Reading a Mixed Surface: a Nanobody on a Sphingomonas Domain

The site we are looking at poses an awkward chemical problem. Greasy and aromatic side chains sit right beside an acid and a pair of glutamines, and the target's own backbone also offers hydrogen-bonding groups. A binder has to cover the greasy part without stranding the polar part. The target is the DUF6916 domain-containing protein from Sphingomonas, and the binder is a nanobody, a single antibody domain that reaches out with three loops, CDR1, CDR2 and CDR3.

All the structures here are computed, and the effect of each sequence change is inferred from how a structure prediction model scores the interface, not from any measurement. Whether any of these designs really binds is unknown.

Target sequence: MTELLTSAMFTPHIGSAFSVRMHEYEDVLTLVEVGDLPHGLPSEAREPFTLLFKGASTSILFDQQILALEHPVLGVTEIMLTPCGRDSGGGCFHYEAVFN

Starting nanobody sequence: QVKLEESGGGLVQAGGSLRLSCAASERTFSTYTDAWFRQAPGAEREFVAVISSSGDRIYYADSVKGRFTISRDNAKVTVYLQMNNLKREDTAVYFCAVATEELKVIAESSFDYWGQGTQVTVSS

Co-folded model of the target and the binder:
Amino acid sequence: MTELLTSAMFTPHIGSAFSVRMHEYEDVLTLVEVGDLPHGLPSEAREPFTLLFKGASTSILFDQQILALEHPVLGVTEIMLTPCGRDSGGGCFHYEAVFN
Amino acid sequence: QVKLEESGGGLVQAGGSLRLSCAASERTFSTYTDAWFRQAPGAEREFVAVISSSGDRIYYADSVKGRFTISRDNAKVTVYLQMNNLKREDTAVYFCAVATEELKVIAESSFDYWGQGTQVTVSS
């Protein structure tokens, strides 16, 4: 049975590392934020949410795409990630996932 | 063969602005990804900005976001980097780079052609 992803699955893992690999390129993405996106009167089975990841690399940027993220507890999750900006003062990159 | 020529570097006071240009020979921008990288003395080359072949995907390193703007003029076959509110840590040699295909991963090794670089020096 395929489960829908929910914010509750990720919240316990804030601060933990997810591995991403694409060919010879790899990075470690730290989950830094889980955000709920409440709106008017939704009738969906899942409330919309966001995930924010911080990459460890300062030299590798994954363009917007579905990436396989490996986590020791969650296993492999395929997530659409989009590079985004955050005022962190470093040369590293952030990625956002949005689930509607 | 694509040849890239950077221009617009120089000495500038902190808080000032510069506009870098990268002219490309024998190509159209409709098929290439363009980027700027920089290298400070004693440091590794780092990513600054990238613009996709369509122009609809533009990414910046966090250290320059909000201050730098990458753009492309397809009619002139030229890529620009507008650098505002310059800081001493922006001092580096700036390189333009071109990939001949759409990239899923933007990294130094992803780019096929490189310019010779143009020096930017920010004084206080």
């Amino acid at each position: 049975m395929t489960e829908l992803l929910t914010s509750a699955m990720f919240t316990p893992h804030i601060g933990s590392a997810f591995s991403v690999r694409m060919h010879e390129y790899e990075d470690v993405l730290t989950l830094v934020e889980v955000g709920d996106l409440p709106h008017g009167l939704p009738s969906e089975a899942r409330e919309p949410f966001t995930l924010l990841f911080k990459g460890a690399s300062t030299s590798i940027l994954f363009d917007q795409q579905i990436l396989a993220l490996e986590h020791p507890v969650l296993g492999v999750t395929e997530i659409m990630l989009t590079p985004c900006g955050r005022d962190s003062g470093g040369g590293c990159f952030h990625y956002e996932a949005v689930f509607n | 063969q694509v040849k890239l020529e950077e221009s617009g570097g120089g000495l500038v006071q902190a808080g000032g602005s510069l506009r870098l240009s990268c002219a490309a020979s024998e190509r159209t921008f409709s098929t290439y990804t363009d980027a700027w990288f920089r290298q400070a003395p004693g440091a590794e080359r780092e990513f600054v900005a990238v613009i996709s072949s369509s122009g609809d995907r533009i990414y910046y390193a966090d250290s320059v976001k909000g201050r730098f703007t990458i753009s492309r003029d397809n009619a002139k076959v030229t890529v620009y980097l507008q650098m505002n509110n310059l800081k001493r840590e922006d001092t580096a040699v700036y390189f333009c780079a071109v990939a001949t295909e759409e990239l899923k991963v933007i990294a130094e090794s992803s780019f096929d052609y490189w310019g010779q670089g143009t020096q930017v020096t920010v004084s206080s």

Residues are numbered sequentially along each chain, so the nanobody numbers don't follow an antibody scheme. On the target, the greasy part includes Met22, Tyr25, Ile60, Leu61, Phe62 and Pro83, and the polar part is Asp63, Gln64 and Gln65. In the starting model, the binder's CDR2 brings Arg57, in a salt bridge with Asp63, and Tyr59, which lies against Leu61 and Pro83 and hydrogen-bonds to Asp63. CDR3 lays its backbone along the target, with Lys104 bonded to Asp63 and Gln65 and Ile106 bonded to Leu61. Val105 and Ala107 fill in against greasy residues, and Ser109 hydrogen-bonds to Tyr25.

Step 1 makes two substitutions in the starting design: Y59Q in CDR2 and S109F in CDR3. Together they are predicted to weaken binding sharply, so the starting design is kept. Tyr59 had covered Leu61 and Pro83 while bonding to Asp63, and Ser109 had bonded to Tyr25. With both changed, the model no longer places the binder reliably, so there are no new contacts to compare. Glutamine is polar but has no aromatic ring to cover the greasy residues, which may be part of the trouble. The pair can't tell us how much each change costs.

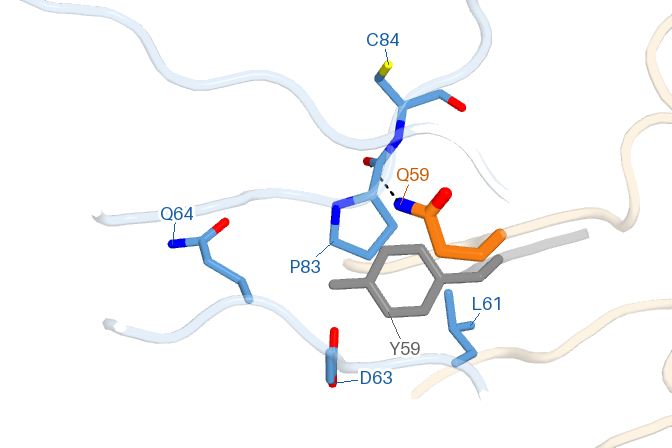
Close-up of Y59Q, with the old side chain in gray, the new one in orange and the target's Leu61, Asp63, Gln64, Pro83 and Cys84 in blue. Each close-up shows one of several predicted models, with close polar atoms joined by dashes; the text follows the consensus of the predictions, so the two can differ.

Step 2 takes the starting design again and tries V50W in CDR2 with L103I in CDR3. Computed binding goes up, and both substitutions are carried forward. Val50 had only a faint contact with Leu61, whereas Trp50 packs against Asp63. Position 103 stays at the margin, close to Asp63 but hardly touching it, and Ala107 loses its packing on Ile60. The larger surface of tryptophan is a plausible source of the gain, though the two changes were not separated.

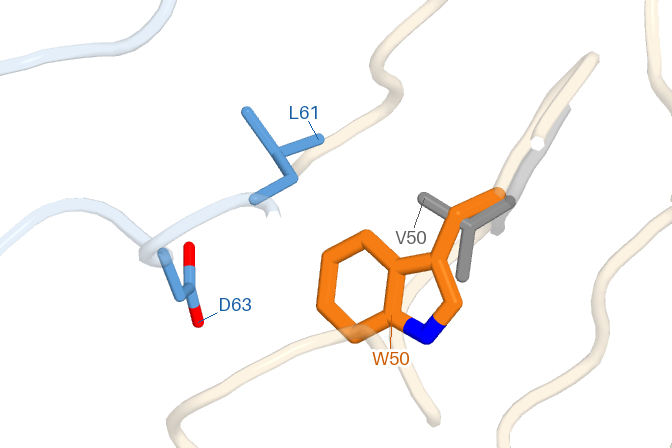
Close-up of V50W, with the target's Leu61 and Asp63.

Step 3 combines Y59F with V105I, a CDR3 change, on the new best design so far. The predicted effect is negative, and neither is kept. Tyr59 now bonds through its side chain to Asp63 and to the backbone of Gln64. Phe59 still covers Leu61 and Pro83 but makes neither bond, because phenylalanine lacks the hydroxyl group. Ile105 keeps Tyr25 and Phe62 but loses Met22, and a few neighboring contacts slip too. The missing hydroxyl probably contributes, but Ile105 may share the blame.

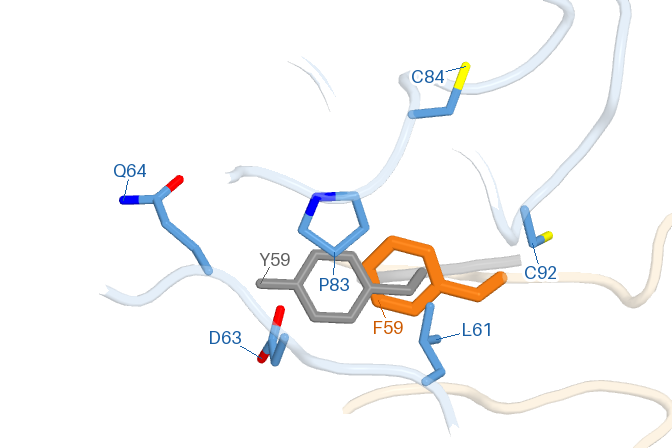
Close-up of Y59F, with the target's Leu61, Asp63, Gln64, Pro83, Cys84 and Cys92.

Step 4 puts an acid at two positions at once, Y59D and S109D. A large loss is predicted, and the best design so far is unchanged. Once again the binder has no reliable placement, so the old contacts of Tyr59 and Ser109 have no counterparts to set beside them. Asp59 would give up the aromatic ring and bring a negative charge near the target's Asp63, a likely handicap. What Asp109 does on its own stays open.

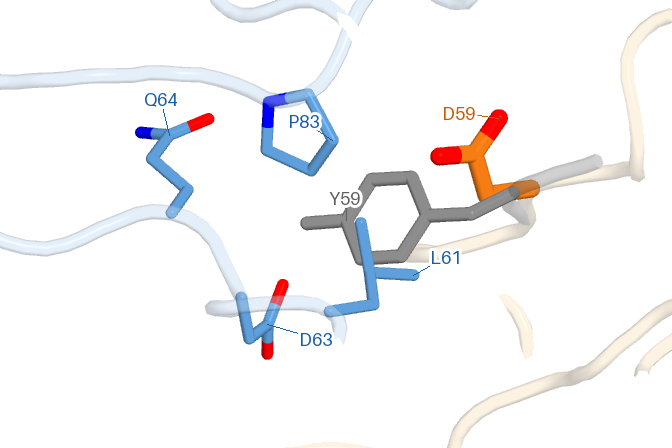
Close-up of Y59D, with the target's Leu61, Asp63, Gln64 and Pro83.

Step 5 is a single substitution in CDR3, K104G. It is predicted to strengthen binding, and Gly104 joins the best design so far. Lys104 had packed on Met22 and Gln65, and glycine, with no side chain, gives that up. The backbone bonds to Asp63 and Gln65 remain, and Ala107 regains its packing on Ile60. The inference is that the backbone matters more here than the lysine side chain did. Because nothing else changed, this result belongs to position 104 alone.

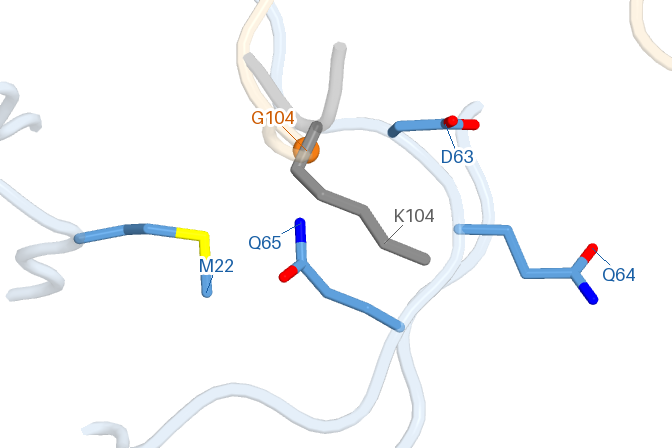
Close-up of K104G, with the target's Met22, Asp63, Gln64 and Gln65.

Step 6 pairs W50V with S109P. Computed binding goes down a long way, and the best design so far stands. Val50 has no lasting contact with the target, where Trp50 had packed on Asp63. Pro109 merely grazes Tyr25, and the hydrogen bond that Ser109 made there is gone, as expected for a side chain with no polar group. Both positions lose something, so the cost can't be divided between them.

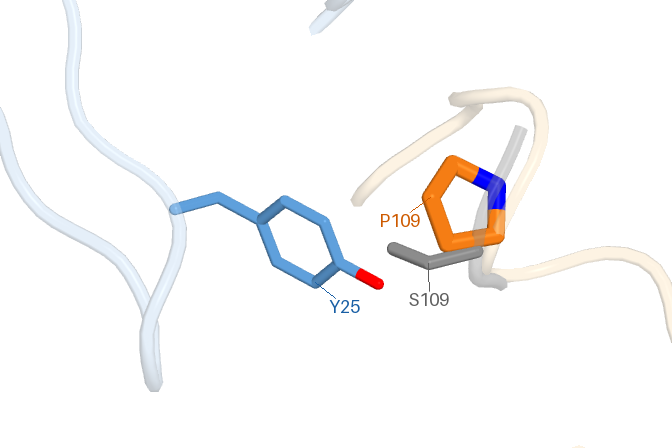
Close-up of S109P, with the target's Tyr25.

Step 7 makes two small changes in CDR3, G104A and A107G. Small as they look, they are predicted to diminish binding greatly, and they are dropped. Before the change, Gly104 held its two backbone bonds and Ala107 packed on Tyr25 and Ile60. Afterward the model has no dependable position for the binder. Gly107 lacks the methyl group that alanine offers those greasy neighbors, but the contacts don't explain so large a drop, nor say which change drives it.

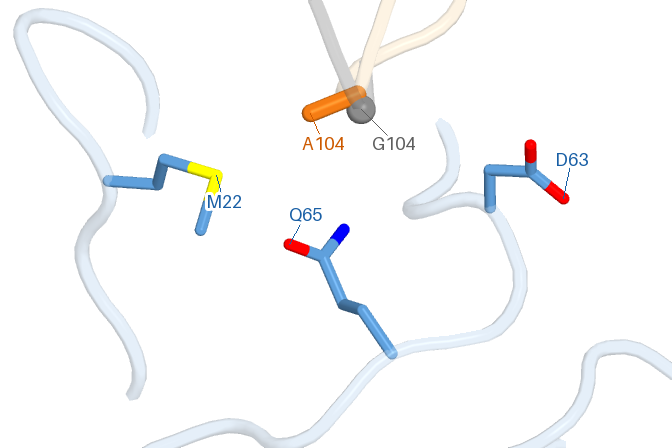
Close-up of G104A, with the target's Met22, Asp63 and Gln65.

Step 8 tries W50H together with G104Y. The result is a large predicted loss, and the best design so far carries on as before. His50 makes only slight contact with Leu61 and Asp63, a poor exchange for the packing of Trp50. Tyr104 keeps both backbone bonds, to Asp63 and Gln65, but its big side chain adds no listed contact. Tyr59 also loses its bond to the backbone of Gln64. The weaker contact at position 50 may matter, but the two changes came together.

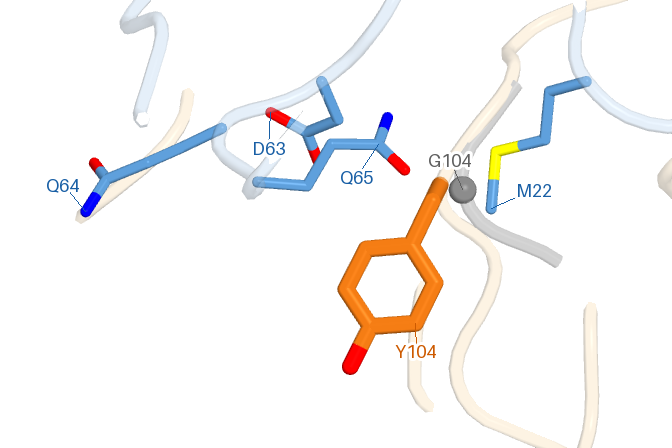
Close-up of G104Y, with the target's Met22, Asp63, Gln64 and Gln65.

Step 9 brings T28S in CDR1 and S110T in CDR3. The predicted effect is positive, and both become part of the best design so far. Position 28 has no steady contact with the target before or after, so the model gives no visible reason for it to matter. At position 110, serine had just brushed Tyr25, while threonine packs on it. Threonine's extra methyl group is a reasonable explanation, with the caution that the pair was never split.

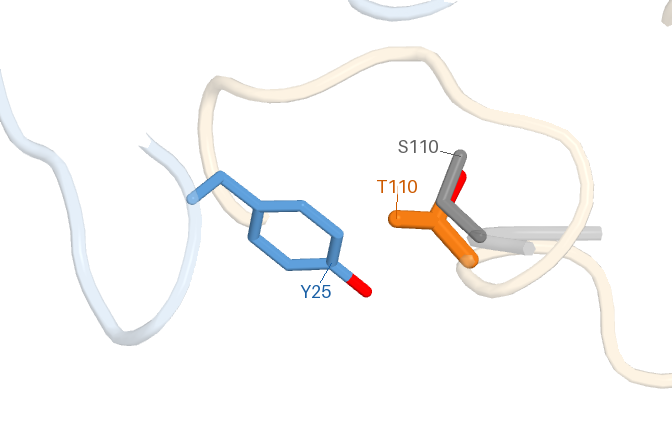
Close-up of S110T, with the target's Tyr25.

Step 10 returns lysine to position 104, as G104K, alongside V105Y. Binding is predicted to weaken by a large margin, and the substitutions are set aside. Lys104 packs on Met22 and Gln65 again and keeps the backbone bonds. Tyr105 gains a hydrogen bond to Tyr25 but loses Met22. Nearby, Ile103 gives up its packing on His23 and its backbone bond there, and Thr110 comes away from Tyr25. Perhaps the bulkier tyrosine disturbs the loop, but Lys104 could be involved as well.

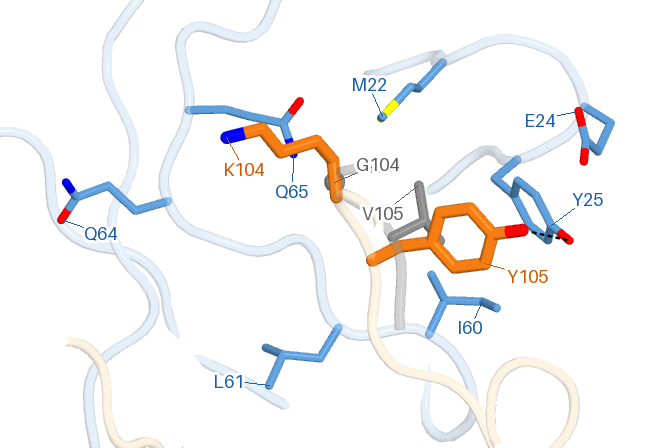
Close-up of V105Y and G104K, with the target's Met22, Glu24, Tyr25, Ile60, Leu61, Gln64 and Gln65.

Step 11 is Y59K, alone. It is predicted to weaken binding severely, and tyrosine stays. On paper a positive lysine might pair with the target's Asp63, yet the model can't settle the binder in place at all. Opposite charge evidently doesn't make up for what tyrosine supplies. The likely lack is the aromatic ring that covers Leu61 and Pro83, and here no second substitution clouds the result.

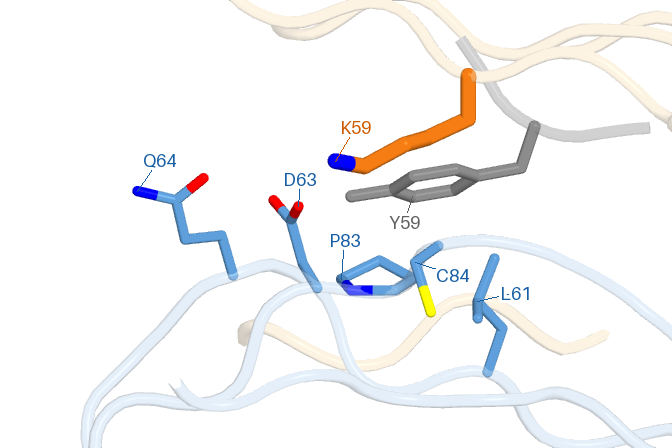
Close-up of Y59K, with the target's Leu61, Asp63, Gln64, Pro83 and Cys84.

Step 12 stays at the same place with another single substitution, Y59W. There is a predicted loss, plain but not among the largest, and Tyr59 remains. Trp59 is aromatic, still packs on Leu61 and Pro83, reaches Gln64 and Thr82 as well, and keeps a hydrogen bond to Asp63. What disappears is the bond to the backbone of Gln64, along with the packing on Asp63. So more surface doesn't help here, and the lost polar contact is a plausible reason.

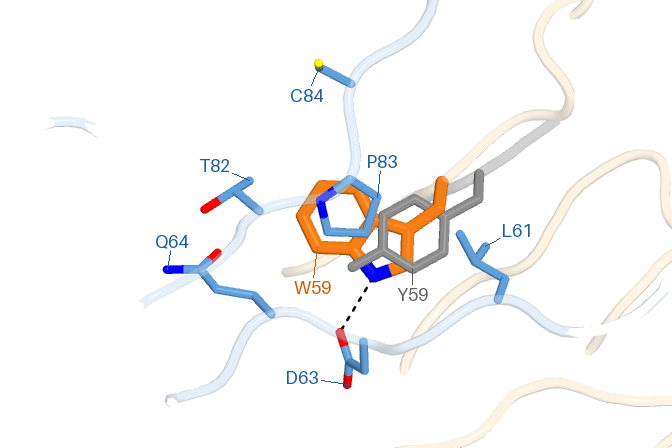
Close-up of Y59W, with the target's Leu61, Asp63, Gln64, Thr82, Pro83 and Cys84.

Step 13 joins G104N and I106V, both in CDR3. Computed binding drops steeply, and the best design so far is left alone. Asn104 adds packing on Met22 and Gln65 to the backbone bonds, and Val106 holds on to Leu61 through both backbone and packing. Those contacts alone would not suggest a loss. The damage shows next door, where Ile103 loses His23 and Val105 loses Met22. Which substitution causes that is not clear.

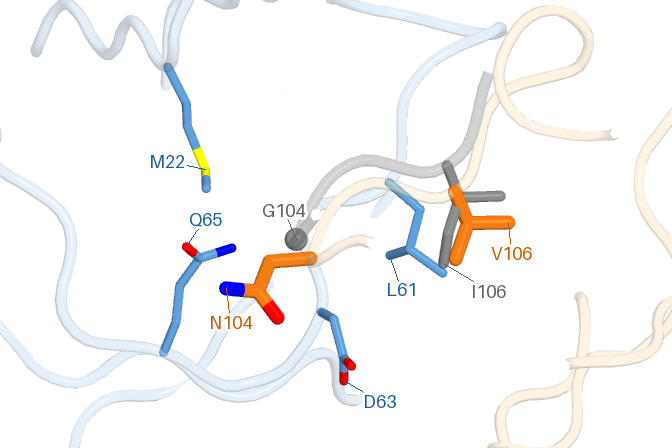
Close-up of G104N and I106V, with the target's Met22, Leu61, Asp63 and Gln65.

Step 14 tests R57I in CDR2 with T110I in CDR3. A large drop in binding is predicted, and both are rejected. Arg57 had packed on Asp63 and formed a salt bridge with it; Ile57 scarcely meets it. Ile110 also makes less of Tyr25 than Thr110 did, and Ile103 lets go of His23. An uncharged side chain can't form a salt bridge, which probably accounts for some of the loss, though position 110 changed too.

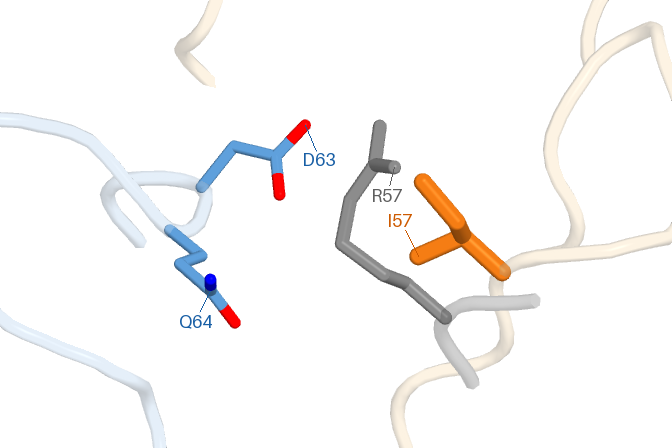
Close-up of R57I, with the target's Asp63 and Gln64.

Step 15 offers G104R with I106T. The predicted effect is strongly negative, and the best design so far keeps its place. Arg104 looks busy: it packs on Gln65 and its side chain bonds to the backbone of Gln64, with the original backbone bonds intact. Thr106 keeps its backbone bond to Leu61 but no longer packs there, and Tyr59 loses both its bond to Asp63 and its packing on it. Threonine is smaller and more polar than isoleucine, a likely weakness against leucine, but arginine's share is unknown.

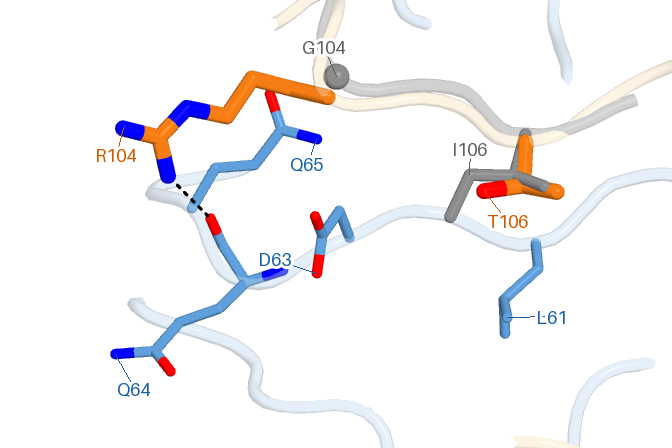
Close-up of G104R and I106T, with the target's Leu61, Asp63, Gln64 and Gln65.

Step 16 changes position 104 by itself, with G104Q. It is predicted to diminish binding heavily, so glycine stays. Gln104 keeps the backbone bonds, packs on Met22 and adds a side-chain hydrogen bond to Gln65. Meanwhile Ile103 loses His23 and Ala107 loses Ile60. Local gains seem to be bought with contacts elsewhere in the loop, possibly because the added side chain needs room. This time the loss can be assigned to position 104.

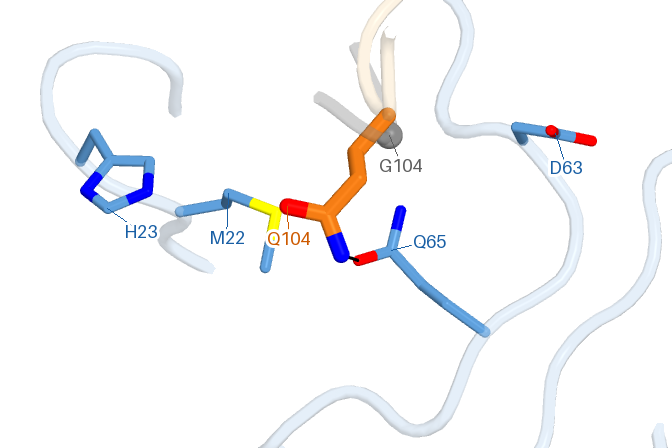
Close-up of G104Q, with the target's Met22, His23, Asp63 and Gln65.

Step 17 combines I103Y and A107G. Binding is predicted to weaken, plainly though not drastically, and neither is adopted. Ile103 had packed on His23 and bonded to it through its backbone; Tyr103 has only a light touch on Met22. Gly107 nearly loses contact with the greasy patch, although Val105 picks up Ile60. Glycine's missing methyl group fits the weaker packing at 107, but both positions give ground, and the loss is shared between them in unknown parts.

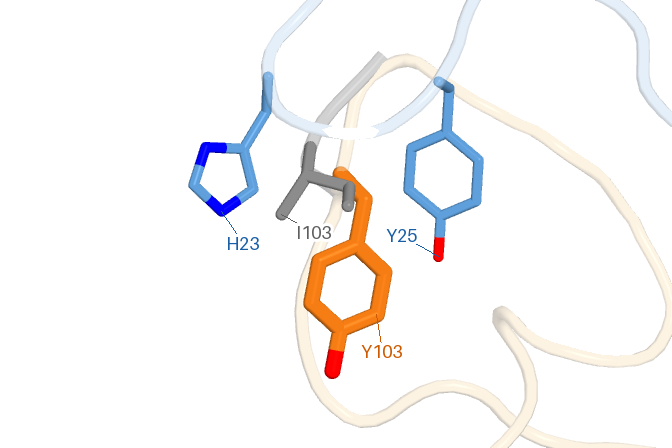
Close-up of I103Y, with the target's His23 and Tyr25.

Step 18 sets Y59H beside G104D. Another large loss is predicted, and the best design so far holds. His59 still packs on Leu61 and Pro83 and bonds to Asp63, but it has no bond to the backbone of Gln64. Asp104 packs on Gln65 and retains its backbone bonds, while Ile103 again loses His23. A second acid close to Asp63 may well be unwelcome, but His59 can't be ruled out as a cause.

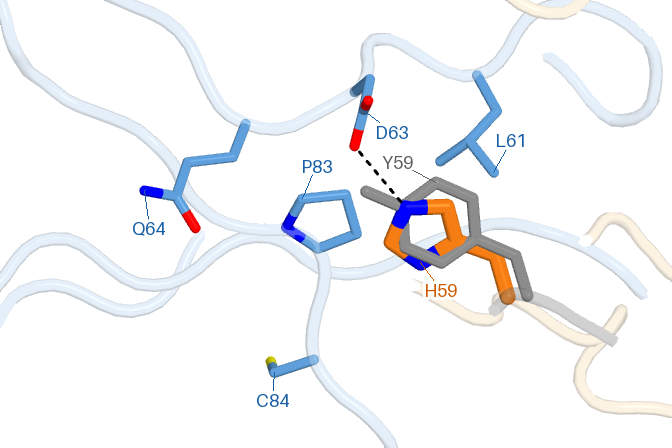
Close-up of Y59H, with the target's Leu61, Asp63, Gln64, Pro83 and Cys84.

Step 19 pairs G104L with A107S. Computed binding falls far, and neither substitution is kept. Leu104 packs on Asp63 and Gln65 with the backbone bonds still in place, while Ser107 only skims Tyr25, Ser59 and Ile60, where Ala107 had packed. Ile103 loses its backbone bond to His23. A greasy leucine against an acid and a glutamine is a poor match of polarity, which may contribute, with Ser107 as the other suspect.

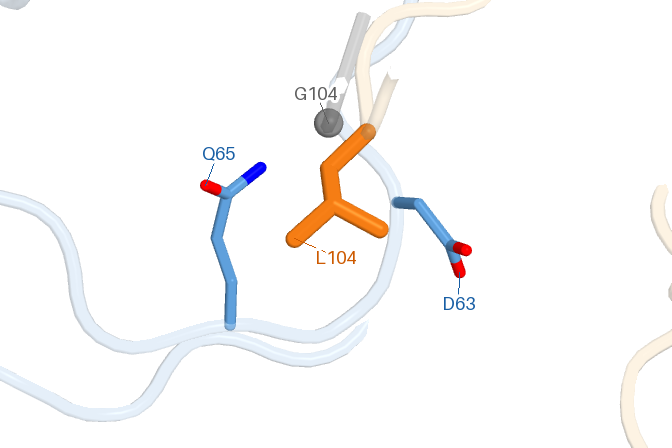
Close-up of G104L, with the target's Asp63 and Gln65.

That is the last step, and the best design overall is the one reached at step 9. It differs from the start by T28S, V50W, L103I, K104G and S110T, and its predicted binding is far stronger than that of the starting design.

Final nanobody sequence: QVKLEESGGGLVQAGGSLRLSCAASERSFSTYTDAWFRQAPGAEREFVAWISSSGDRIYYADSVKGRFTISRDNAKVTVYLQMNNLKREDTAVYFCAVATEEIGVIAESTFDYWGQGTQVTVSS

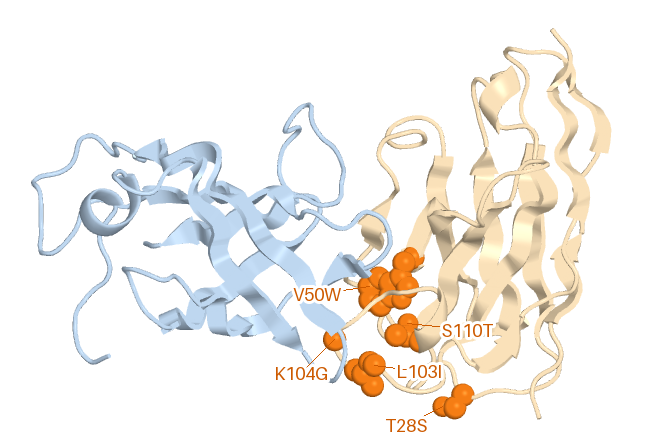
The whole final complex, with the target in pale blue, the binder in pale orange and the side chains that differ from the start as orange spheres.

So what does this target want from a binder? At position 59 the predictions favor tyrosine, which combines an aromatic ring over Leu61 and Pro83 with hydrogen bonds to Asp63 and the backbone of Gln64. Lysine and tryptophan each lose when tried alone. Phenylalanine, histidine, glutamine and aspartate also lose, but always with a partner.

At position 104 they favor glycine. It beats lysine in a clean comparison, and glutamine fails alone. Every other side chain tried there came with a second substitution and a large predicted loss, even where the backbone bonds to Asp63 and Gln65 survived. Added contacts at this position are a poor guide to the outcome.

Around Asp63, the predictions favor keeping Arg57 for its salt bridge and Trp50 for its packing, though neither was isolated. The binder's Glu102 sits near Asp63 with the same charge, an untested spot that might be worth a look.

Against the greasy patch, small or branched side chains do best: Val105, Ile106 and Ala107, with Ile103 beside His23. Near Tyr25, Ser109 offers a hydrogen bond and Thr110 a little packing. The replacements tried at these positions all came in losing pairs, so this advice is softer. Position 28 touches nothing, and its role is unresolved.

What the predictions advise against is trading away Tyr59's mix of ring and hydroxyl, or filling the space at Gly104 to win one more contact.